# A nanobody against a cupin: reading the interface

The surface this nanobody covers, on a fungal (S)-ureidoglycine aminohydrolase cupin domain-containing protein, includes a hydrophobic loop, the edge of a strand and the C-terminal tail. All structures and outcomes here are model predictions, untested by experiment.

Target sequence: MPCGQGNDTGSSEPNTVPYGSWESFPEQPFPMYAGTKSIIYRSADGKVVVGMLREKGKDTLVWPVDEFLFVTQGTIHIEVHGGESFTLGKGDLMVMKKGQTITFDCSEDFANVAVFMDLEDKVTLV

Starting nanobody: QVQLVETGGGLVQPGGSLRLSCTASGFLLDDYINTWYRQAPGKQRELVAVISGSRGKTNYTDSVRGRFTISRDNTKNMVYLQMNSLKPEDTAVYYCNVWLSDSWGQGTQVTVSS

Computed backbone of the complex, before any changes:
């Protein structure tokens, strides 16, 4: 398959795979945190979404789904309420758990690949 | 169970205004990113406006910027979408949600026609 095959809404097709450099997938505006998104994969049941996101800014949220996050560029500072605080850079990863309250602070150039998962409901990343 | 209910839709003429309301039960809206989406017949659901978590920063898709305003009243646990200078292309079912959630309500119909 060629590089940059993103937005594959049929990625549950048994004989196709999306693959490529994390930067090679088509980007669309993502108005949250002045960012962009690329959808790499959606499972057929909607419970798993894989994306690449560029985000900046700071906020505190309750996480509505589980999220695996892998930093590809820049930094993100994390404060897990009731837990630890730490900073992640390129090559670092974490899992945010559904229901956690997390304060995050992204560098201006922050980018990550994320897997959003919800075992009970579909994940909506539009 | 997370429940979100949209109200305030209707029929308006081009150039008119509407205010949509979103009520939530079972959780606090200011713990989450609150979103408005819309879906026109035969089109994909698209993000319209967001208001971020505890700090309340707002953003909009380009086609509505300057015409629509998202706001939140944390004491009433409500989110609003004020829609001004409405155009026929704004005709859609409007949904509120929280970011990443798949807890869609029935939505509220907005129809802009002369």
């Amino acid at each position: 398959m060629p590089c940059g095959q993103g937005n594959d809404t049929g990625s549950s097709e048994p004989n196709t795979v999306p693959y490529g450099s994390w930067e090679s997938f088509p980007e669309q505006p993502f108005p949250m945190y002045a960012g962009t998104k690329s959808i790499i994969y959606r499972s057929a049941d909607g419970k798993v979404v894989v994306g690449m996101l560029r985000e900046k800014g700071k906020d505190t949220l309750v996480w509505p789904v589980d999220e695996f996050l892998f930093v590809t560029q820049g930094t993100i500072h994390i404060e897990v309420h009731g837990g630890e605080s730490f900073t992640l850079g390129k090559g670092d990863l974490m899992v945010m758990k559904k229901g956690q309250t997390i304060t995050f602070d992204c560098s201006e150039d922050f980018a990550n690949v994320a897997v959003f998962m919800d075992l009970e409901d579909k994940v909506t990343l539009v | 169970q997370v429940q979100l209910v949209e109200t305030g839709g209707g029929l308006v003429q081009p150039g008119g205004s509407l205010r949509l309301s979103c009520t939530a039960s079972g959780f606090l809206l200011d713990d989450y990113i609150n979103t408005w989406y819309r879906q026109a017949p035969g089109k994909q659901r698209e993000l319209v406006a967001v208001i971020s978590g505890s700090r309340g920063k707002t953003n909009y898709t380009d086609s509505v910027r300057g015409r629509f305003t998202i706001s939140r009243d944390n004491t009433k646990n409500m989110v609003y979408l004020q829609m001004n200078s409405l155009k026929p292309e704004d005709t859609a079912v409007y949904y509120c949600n929280v970011w990443l959630s798949d807890s869609w309500g029935q939505g509220t119909q907005v129809t802009v026609s002369s």

Numbering is sequential along each chain, not an antibody scheme. Mutations are always in the binder, and each design is compared with its parent, the best design so far.

## CDR3 and the target's tail

We begin with p.Ile33Val + p.Asp102Ser. In CDR1, Ile33 rests against target Met32, Tyr33 and Leu61; in CDR3, Asp102 touches target Lys122 and hydrogen-bonds to Thr124. With both mutations, the binder is predicted to outbind its parent, and this becomes the new parent. Val33 retains target Met32 and Leu61, while Ser102 adds bonds to the tail's backbone. Removing an acid near target Asp121 may help, but neither mutation is isolated.

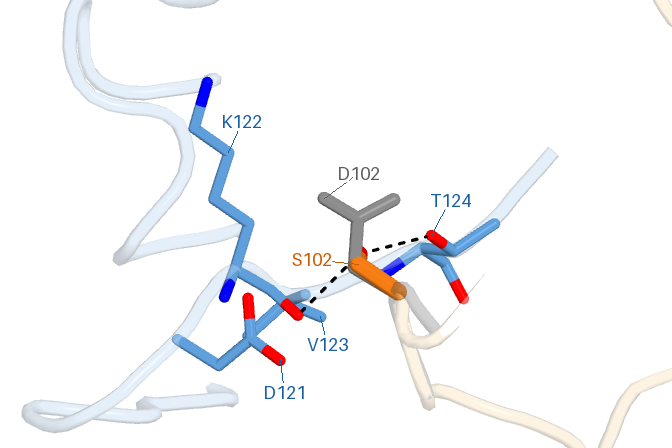
The site of p.Asp102Ser beside target Asp121 to Thr124, with the old side chain gray, the new one orange and target residues blue. In every panel, a dashed line is a polar contact in that particular model; the text counts only contacts that most of the models share.

Next, p.Leu100Gly removes a side chain nestled among target Pro64, Val65, Phe116 and Leu125, at a position that pairs backbones with target Thr124. The modelled complex is less stable. Glycine only grazes this pocket and the backbone pairing goes, suggesting that leucine both fills the space and anchors CDR3.

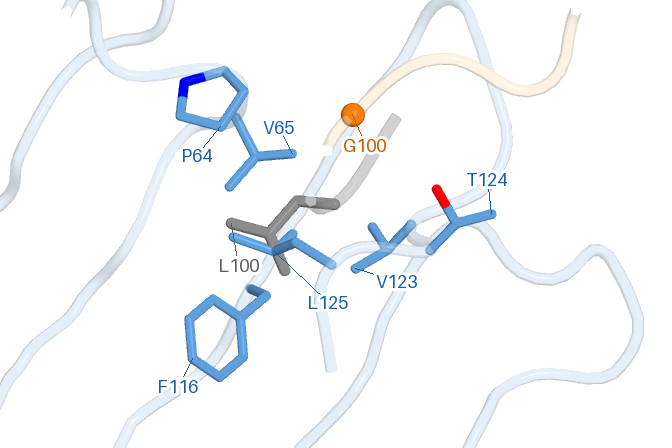
The p.Leu100Gly site with target Pro64, Val65, Phe116 and Val123 to Leu125.

## CDR1, CDR2 and the strand edge

Binder Asp31 touches target Val62 and shares a backbone hydrogen bond with it. Its mutation p.Asp31Leu is expected to weaken the complex. The bond survives but the packing does not, so a hydrophobic neighbour apparently does not guarantee a place for leucine.

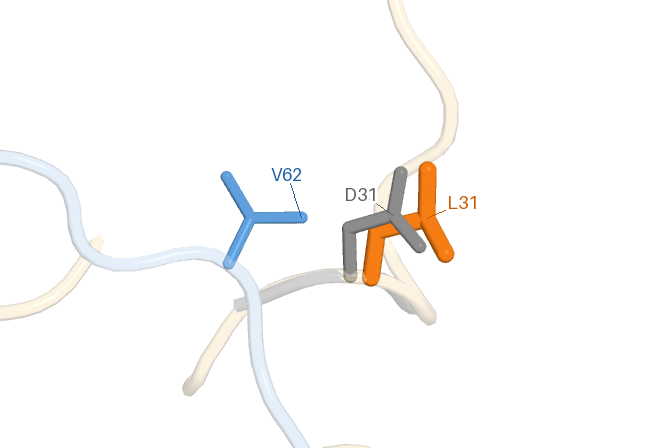
The p.Asp31Leu site next to target Val62.

In CDR2, p.Ser52Thr + p.Asn59Met changes a serine bonded to target Asp59 and an asparagine bonded to the backbone of target Pro31. If tested, this design should come out behind the parent. Thr52 keeps its bond and touches target Tyr33, while Met59 trades its hydrogen bond for contact with target Pro31, Met32 and Tyr33. That trade, or small contacts lost elsewhere, may be the cost.

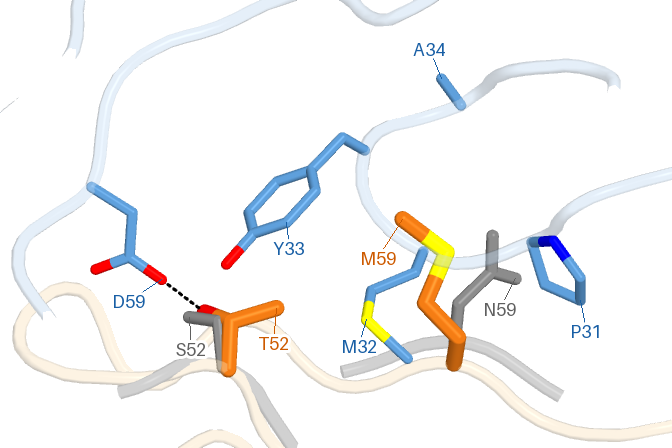
The p.Ser52Thr and p.Asn59Met sites with target Pro31 to Ala34 and Asp59.

The pair p.Asp31Ile + p.Asn59Ala revisits the binder's contacts with target Val62 and Pro31. It makes predicted binding far weaker, with no reliable placement of the nanobody. Alanine cannot supply asparagine's side-chain bond, though either mutation could be responsible.

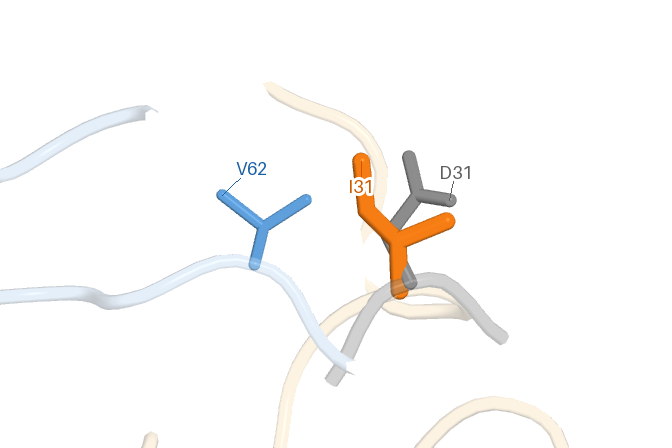
The p.Asp31Ile site beside target Val62.

Binder Tyr32 lies against target Val62 and Pro64, adjoining the pocket that holds binder Leu100. With p.Tyr32Gly + p.Leu100Thr, the binder is expected to underperform its parent badly. No convincing complex emerges, plausibly because two neighbouring hydrophobic contacts shrink at once.

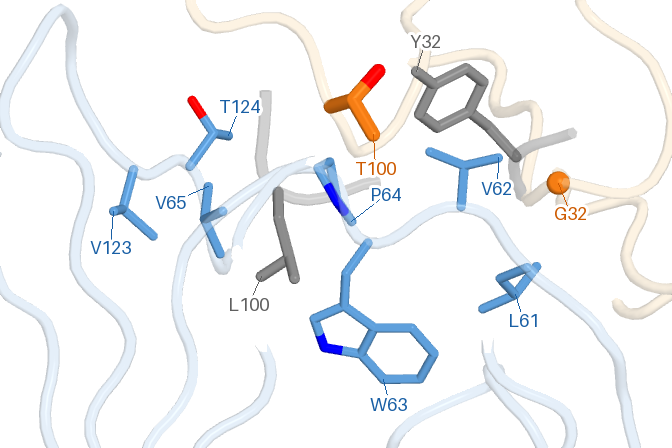
The p.Tyr32Gly and p.Leu100Thr variant laid onto the parent's pose, with target Leu61 to Val65, Val123 and Thr124.

Binder Gly53 hydrogen-bonds through its backbone to target Asp59. Assuming it becomes valine, p.Gly53Val, the predicted complex is far less stable and its geometry uncertain. This turn probably needs glycine's small size or unusual backbone angles.

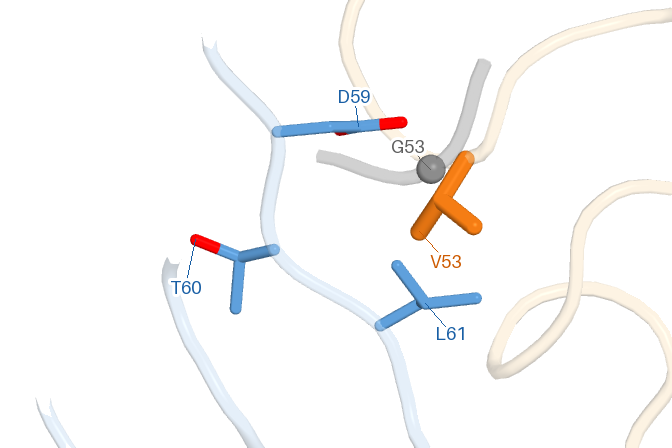
The p.Gly53Val site with target Asp59, Thr60 and Leu61.

## Polar contacts on the strand and tail

The design p.Ser54Thr + p.Ser102Thr adds a methyl group to each of two serines: Ser54 bonds to target Asp59 and Thr60, and Ser102 to target Lys122 and Thr124. Together they are expected to weaken the complex greatly. The nanobody shifts, Thr54 hardly reaches the strand, Thr102 bonds to target Asp118 instead, and Leu100 loses its backbone pairing. Branching may be awkward at either site.

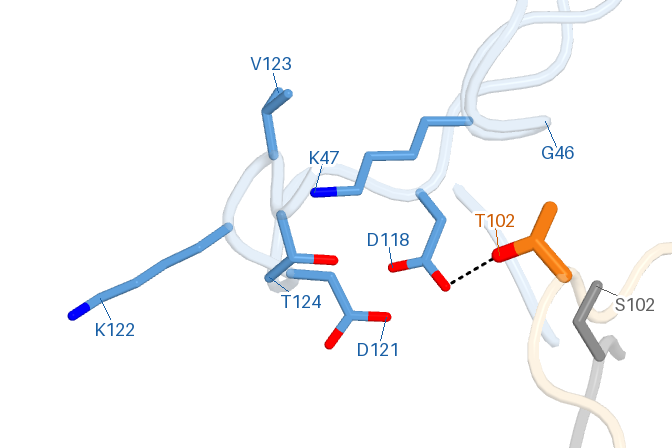
The p.Ser102Thr site with target Asp118 and Asp121 to Thr124.

A broader change is p.Val50Ile + p.Leu100Thr + p.Ser101Val + p.Ser102Thr. Val50 touches target Met32, while the other three grip the pocket and tail, Ser101 through a backbone bond to target Thr124. The design should fall far behind the parent, and the model cannot place it with confidence. Losing Leu100 is a likely contributor among several.

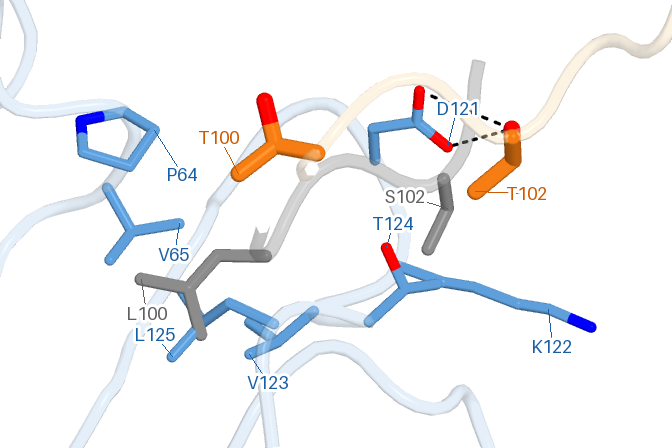
The p.Leu100Thr and p.Ser102Thr sites with target Pro64, Val65 and Asp121 to Leu125.

In p.Thr35Pro + p.Ser102Gly, the threonine only brushes target Met32, while the serine bonds to the tail. Predicted binding is about the same, and the parent stays. Pro35 makes no lasting contact, and Gly102 pairs backbones with target Lys122. The serine's hydroxyl therefore looks dispensable.

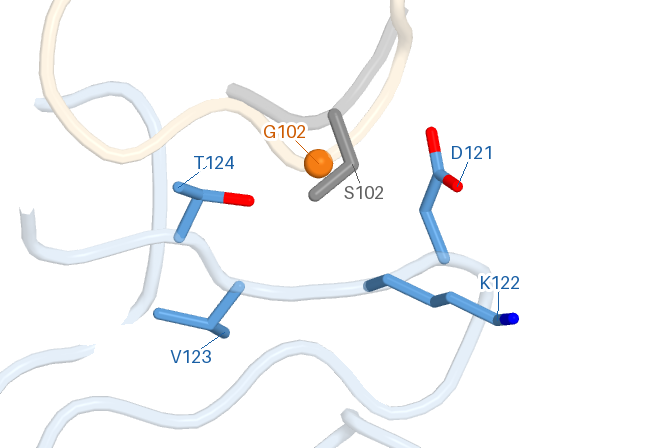
The p.Ser102Gly site along target Asp121 to Thr124.

Now comes p.Ser52Thr + p.Ser54Lys + p.Asn59Met + p.Ser103Arg. The CDR2 residues bond to target Asp59, Thr60 and Pro31, and Ser103 lies at the fringe of target Asp121. With all four mutations, the binder is predicted to outbind its parent, which it replaces. Thr52 and Met59 make the same contacts as in their earlier pairing. Lys54 keeps the backbone bonds and leans on target Thr60, Arg103 finds no stable partner, and Ser102 switches to target Asp121.

Since p.Ser52Thr + p.Asn59Met alone lost ground, the added mutations seem to make the difference. Lys54, which contacts the target, is the likelier candidate, but it is not isolated.

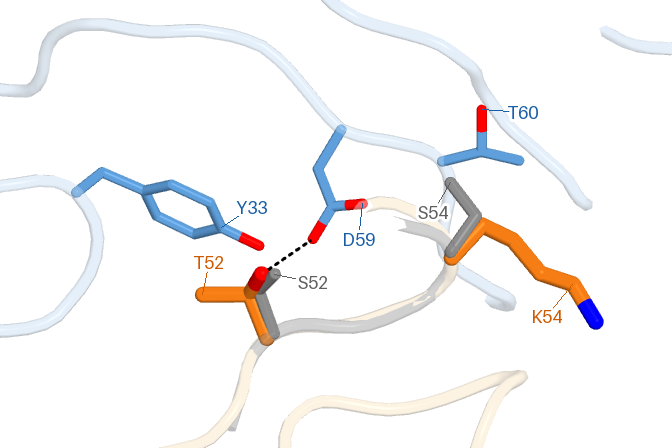
The p.Ser52Thr and p.Ser54Lys sites with target Tyr33, Asp59 and Thr60.

## Around target Lys58 and Asp59

Binder Arg55 touches target Lys58 and Asp59 and hydrogen-bonds to both, although it shares the lysine's positive charge. After p.Arg55Lys, the modelled complex is less stable. Lys55 scarcely meets either residue, and Lys54 loses its pairing with target Thr60. Lysine seems to keep the unfavourable charge without arginine's compensating contacts.

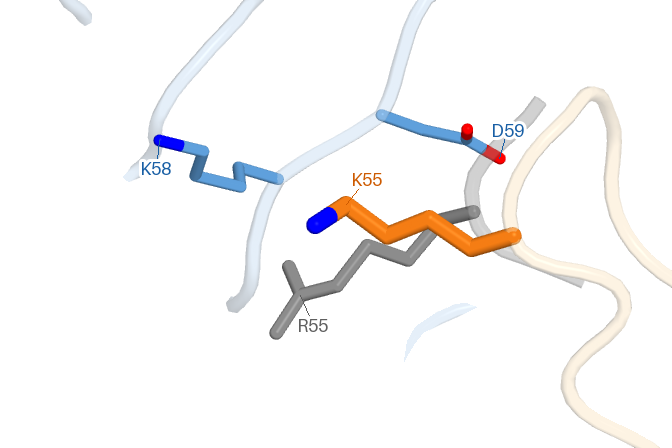
The p.Arg55Lys site facing target Lys58 and Asp59.

The design p.Thr52Met + p.Trp99Leu + p.Ser101Leu + p.Ser102Pro replaces residues bonded to target Asp59, Thr124 and Asp121, plus the tryptophan covering target Phe30 and Met32. It is expected to weaken the complex severely. Leu99 keeps the same neighbours and Arg103 gains a salt bridge to target Asp121, but positions 52 to 54, 101 and 102 all lose hydrogen bonds. The new contacts apparently cannot replace that network.

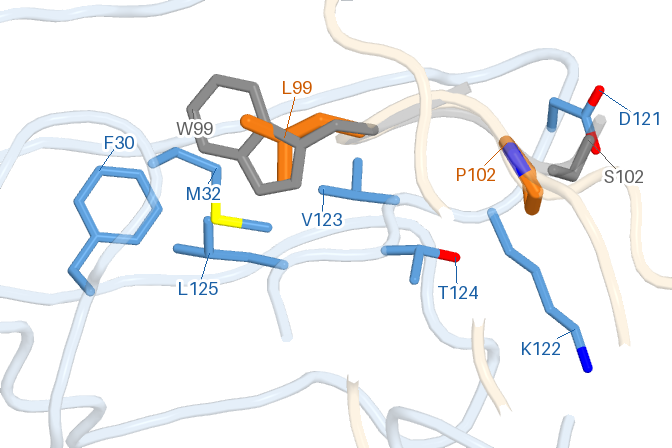
The p.Trp99Leu and p.Ser102Pro sites with target Phe30, Met32 and Asp121 to Leu125.

## Across the three loops

With p.Tyr32Phe + p.Ser101Glu, we change the ring against target Val62 and Pro64 and the serine bonded to target Thr124. If tested, the design should trail the parent. Those contacts persist, but Glu101 brings a negative charge close to target Asp121. Repulsion is a plausible cause, though the missing tyrosine hydroxyl could also matter.

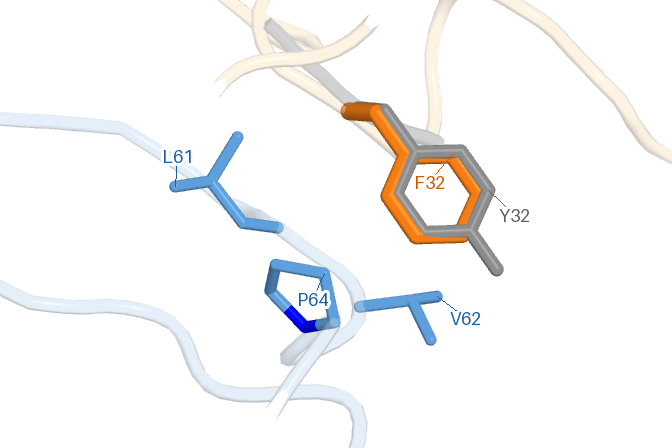
The p.Tyr32Phe site with target Leu61, Val62 and Pro64.

The set p.Val33Thr + p.Val50Ile + p.Gly53Tyr + p.Leu100Asp alters two valines touching target Met32, the glycine at target Asp59 and the pocket leucine. It makes predicted binding much weaker, leaving no trustworthy arrangement. Crowding the turn and putting a charge in a hydrophobic pocket are both likely liabilities.

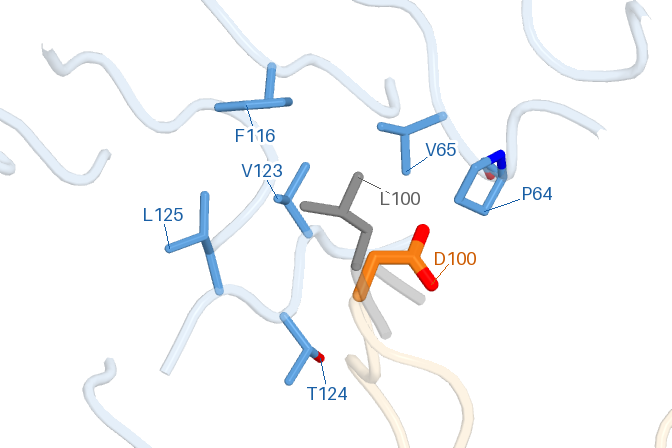
The p.Leu100Asp site, laid onto the parent's pose, with target Pro64, Val65, Phe116 and Val123 to Leu125.

The mutation p.Arg55Ala shortens the residue lying against target Lys58 and Asp59. The binder is predicted to outbind its parent, and the mutation is kept. Ala55 leaves target Lys58 but still touches Asp59 and bonds to it through the backbone. Relief of charge repulsion is the likely reason, consistent with lysine's failure to help.

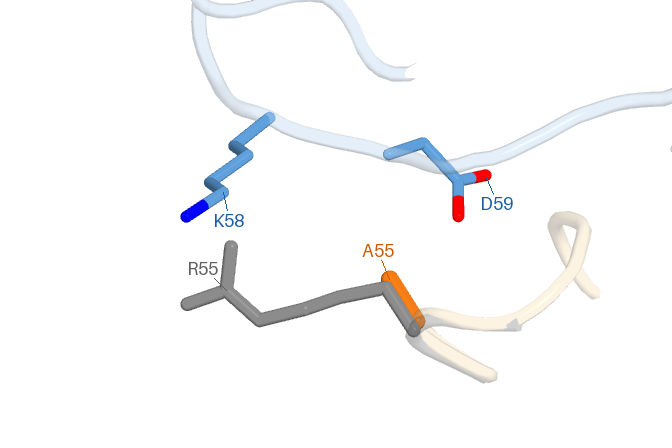
The p.Arg55Ala site beside target Lys58 and Asp59.

## What the target wants

That design is the best overall, with a confidently modelled interface and predicted binding far better than at the start. It carries p.Ile33Val + p.Ser52Thr + p.Ser54Lys + p.Arg55Ala + p.Asn59Met + p.Asp102Ser + p.Ser103Arg.

Final nanobody: QVQLVETGGGLVQPGGSLRLSCTASGFLLDDYVNTWYRQAPGKQRELVAVITGKAGKTMYTDSVRGRFTISRDNTKNMVYLQMNSLKPEDTAVYYCNVWLSSRWGQGTQVTVSS

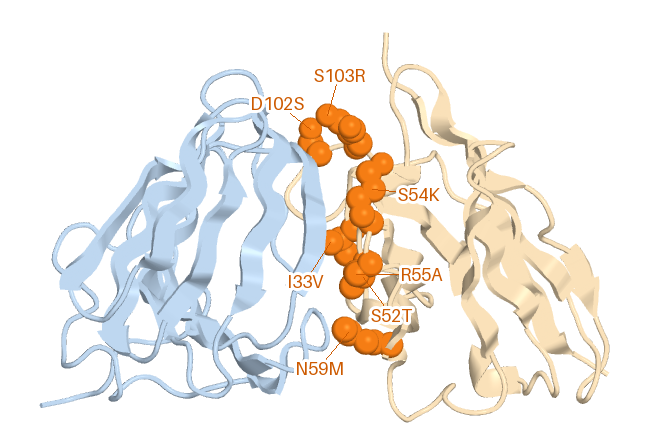
The final complex, with the target pale blue, the binder pale orange and side chains that differ from the start as orange spheres.

The predictions favor leucine at binder position 100, filling the pocket of target Pro64, Val65, Phe116 and Leu125, with binder Tyr32 alongside. The target loop from Phe30 to Tyr33 is covered by hydrophobic binder residues Val33, Val50, Met59 and Trp99, though their individual contributions are unresolved.

At target Asp59 and Thr60, the predictions favor an intact CDR2 hydrogen-bond network: a small hydroxyl residue at 52, glycine at 53, serine or lysine at 54, and small, neutral alanine at 55. They also favor keeping binder Asp31 against target Val62, the CDR3 backbone bonds to target Thr124, and a small, uncharged residue at 102.

The changes to avoid are shrinking Leu100, enlarging Gly53 and, more tentatively, placing like charges beside target Lys58 or Asp121.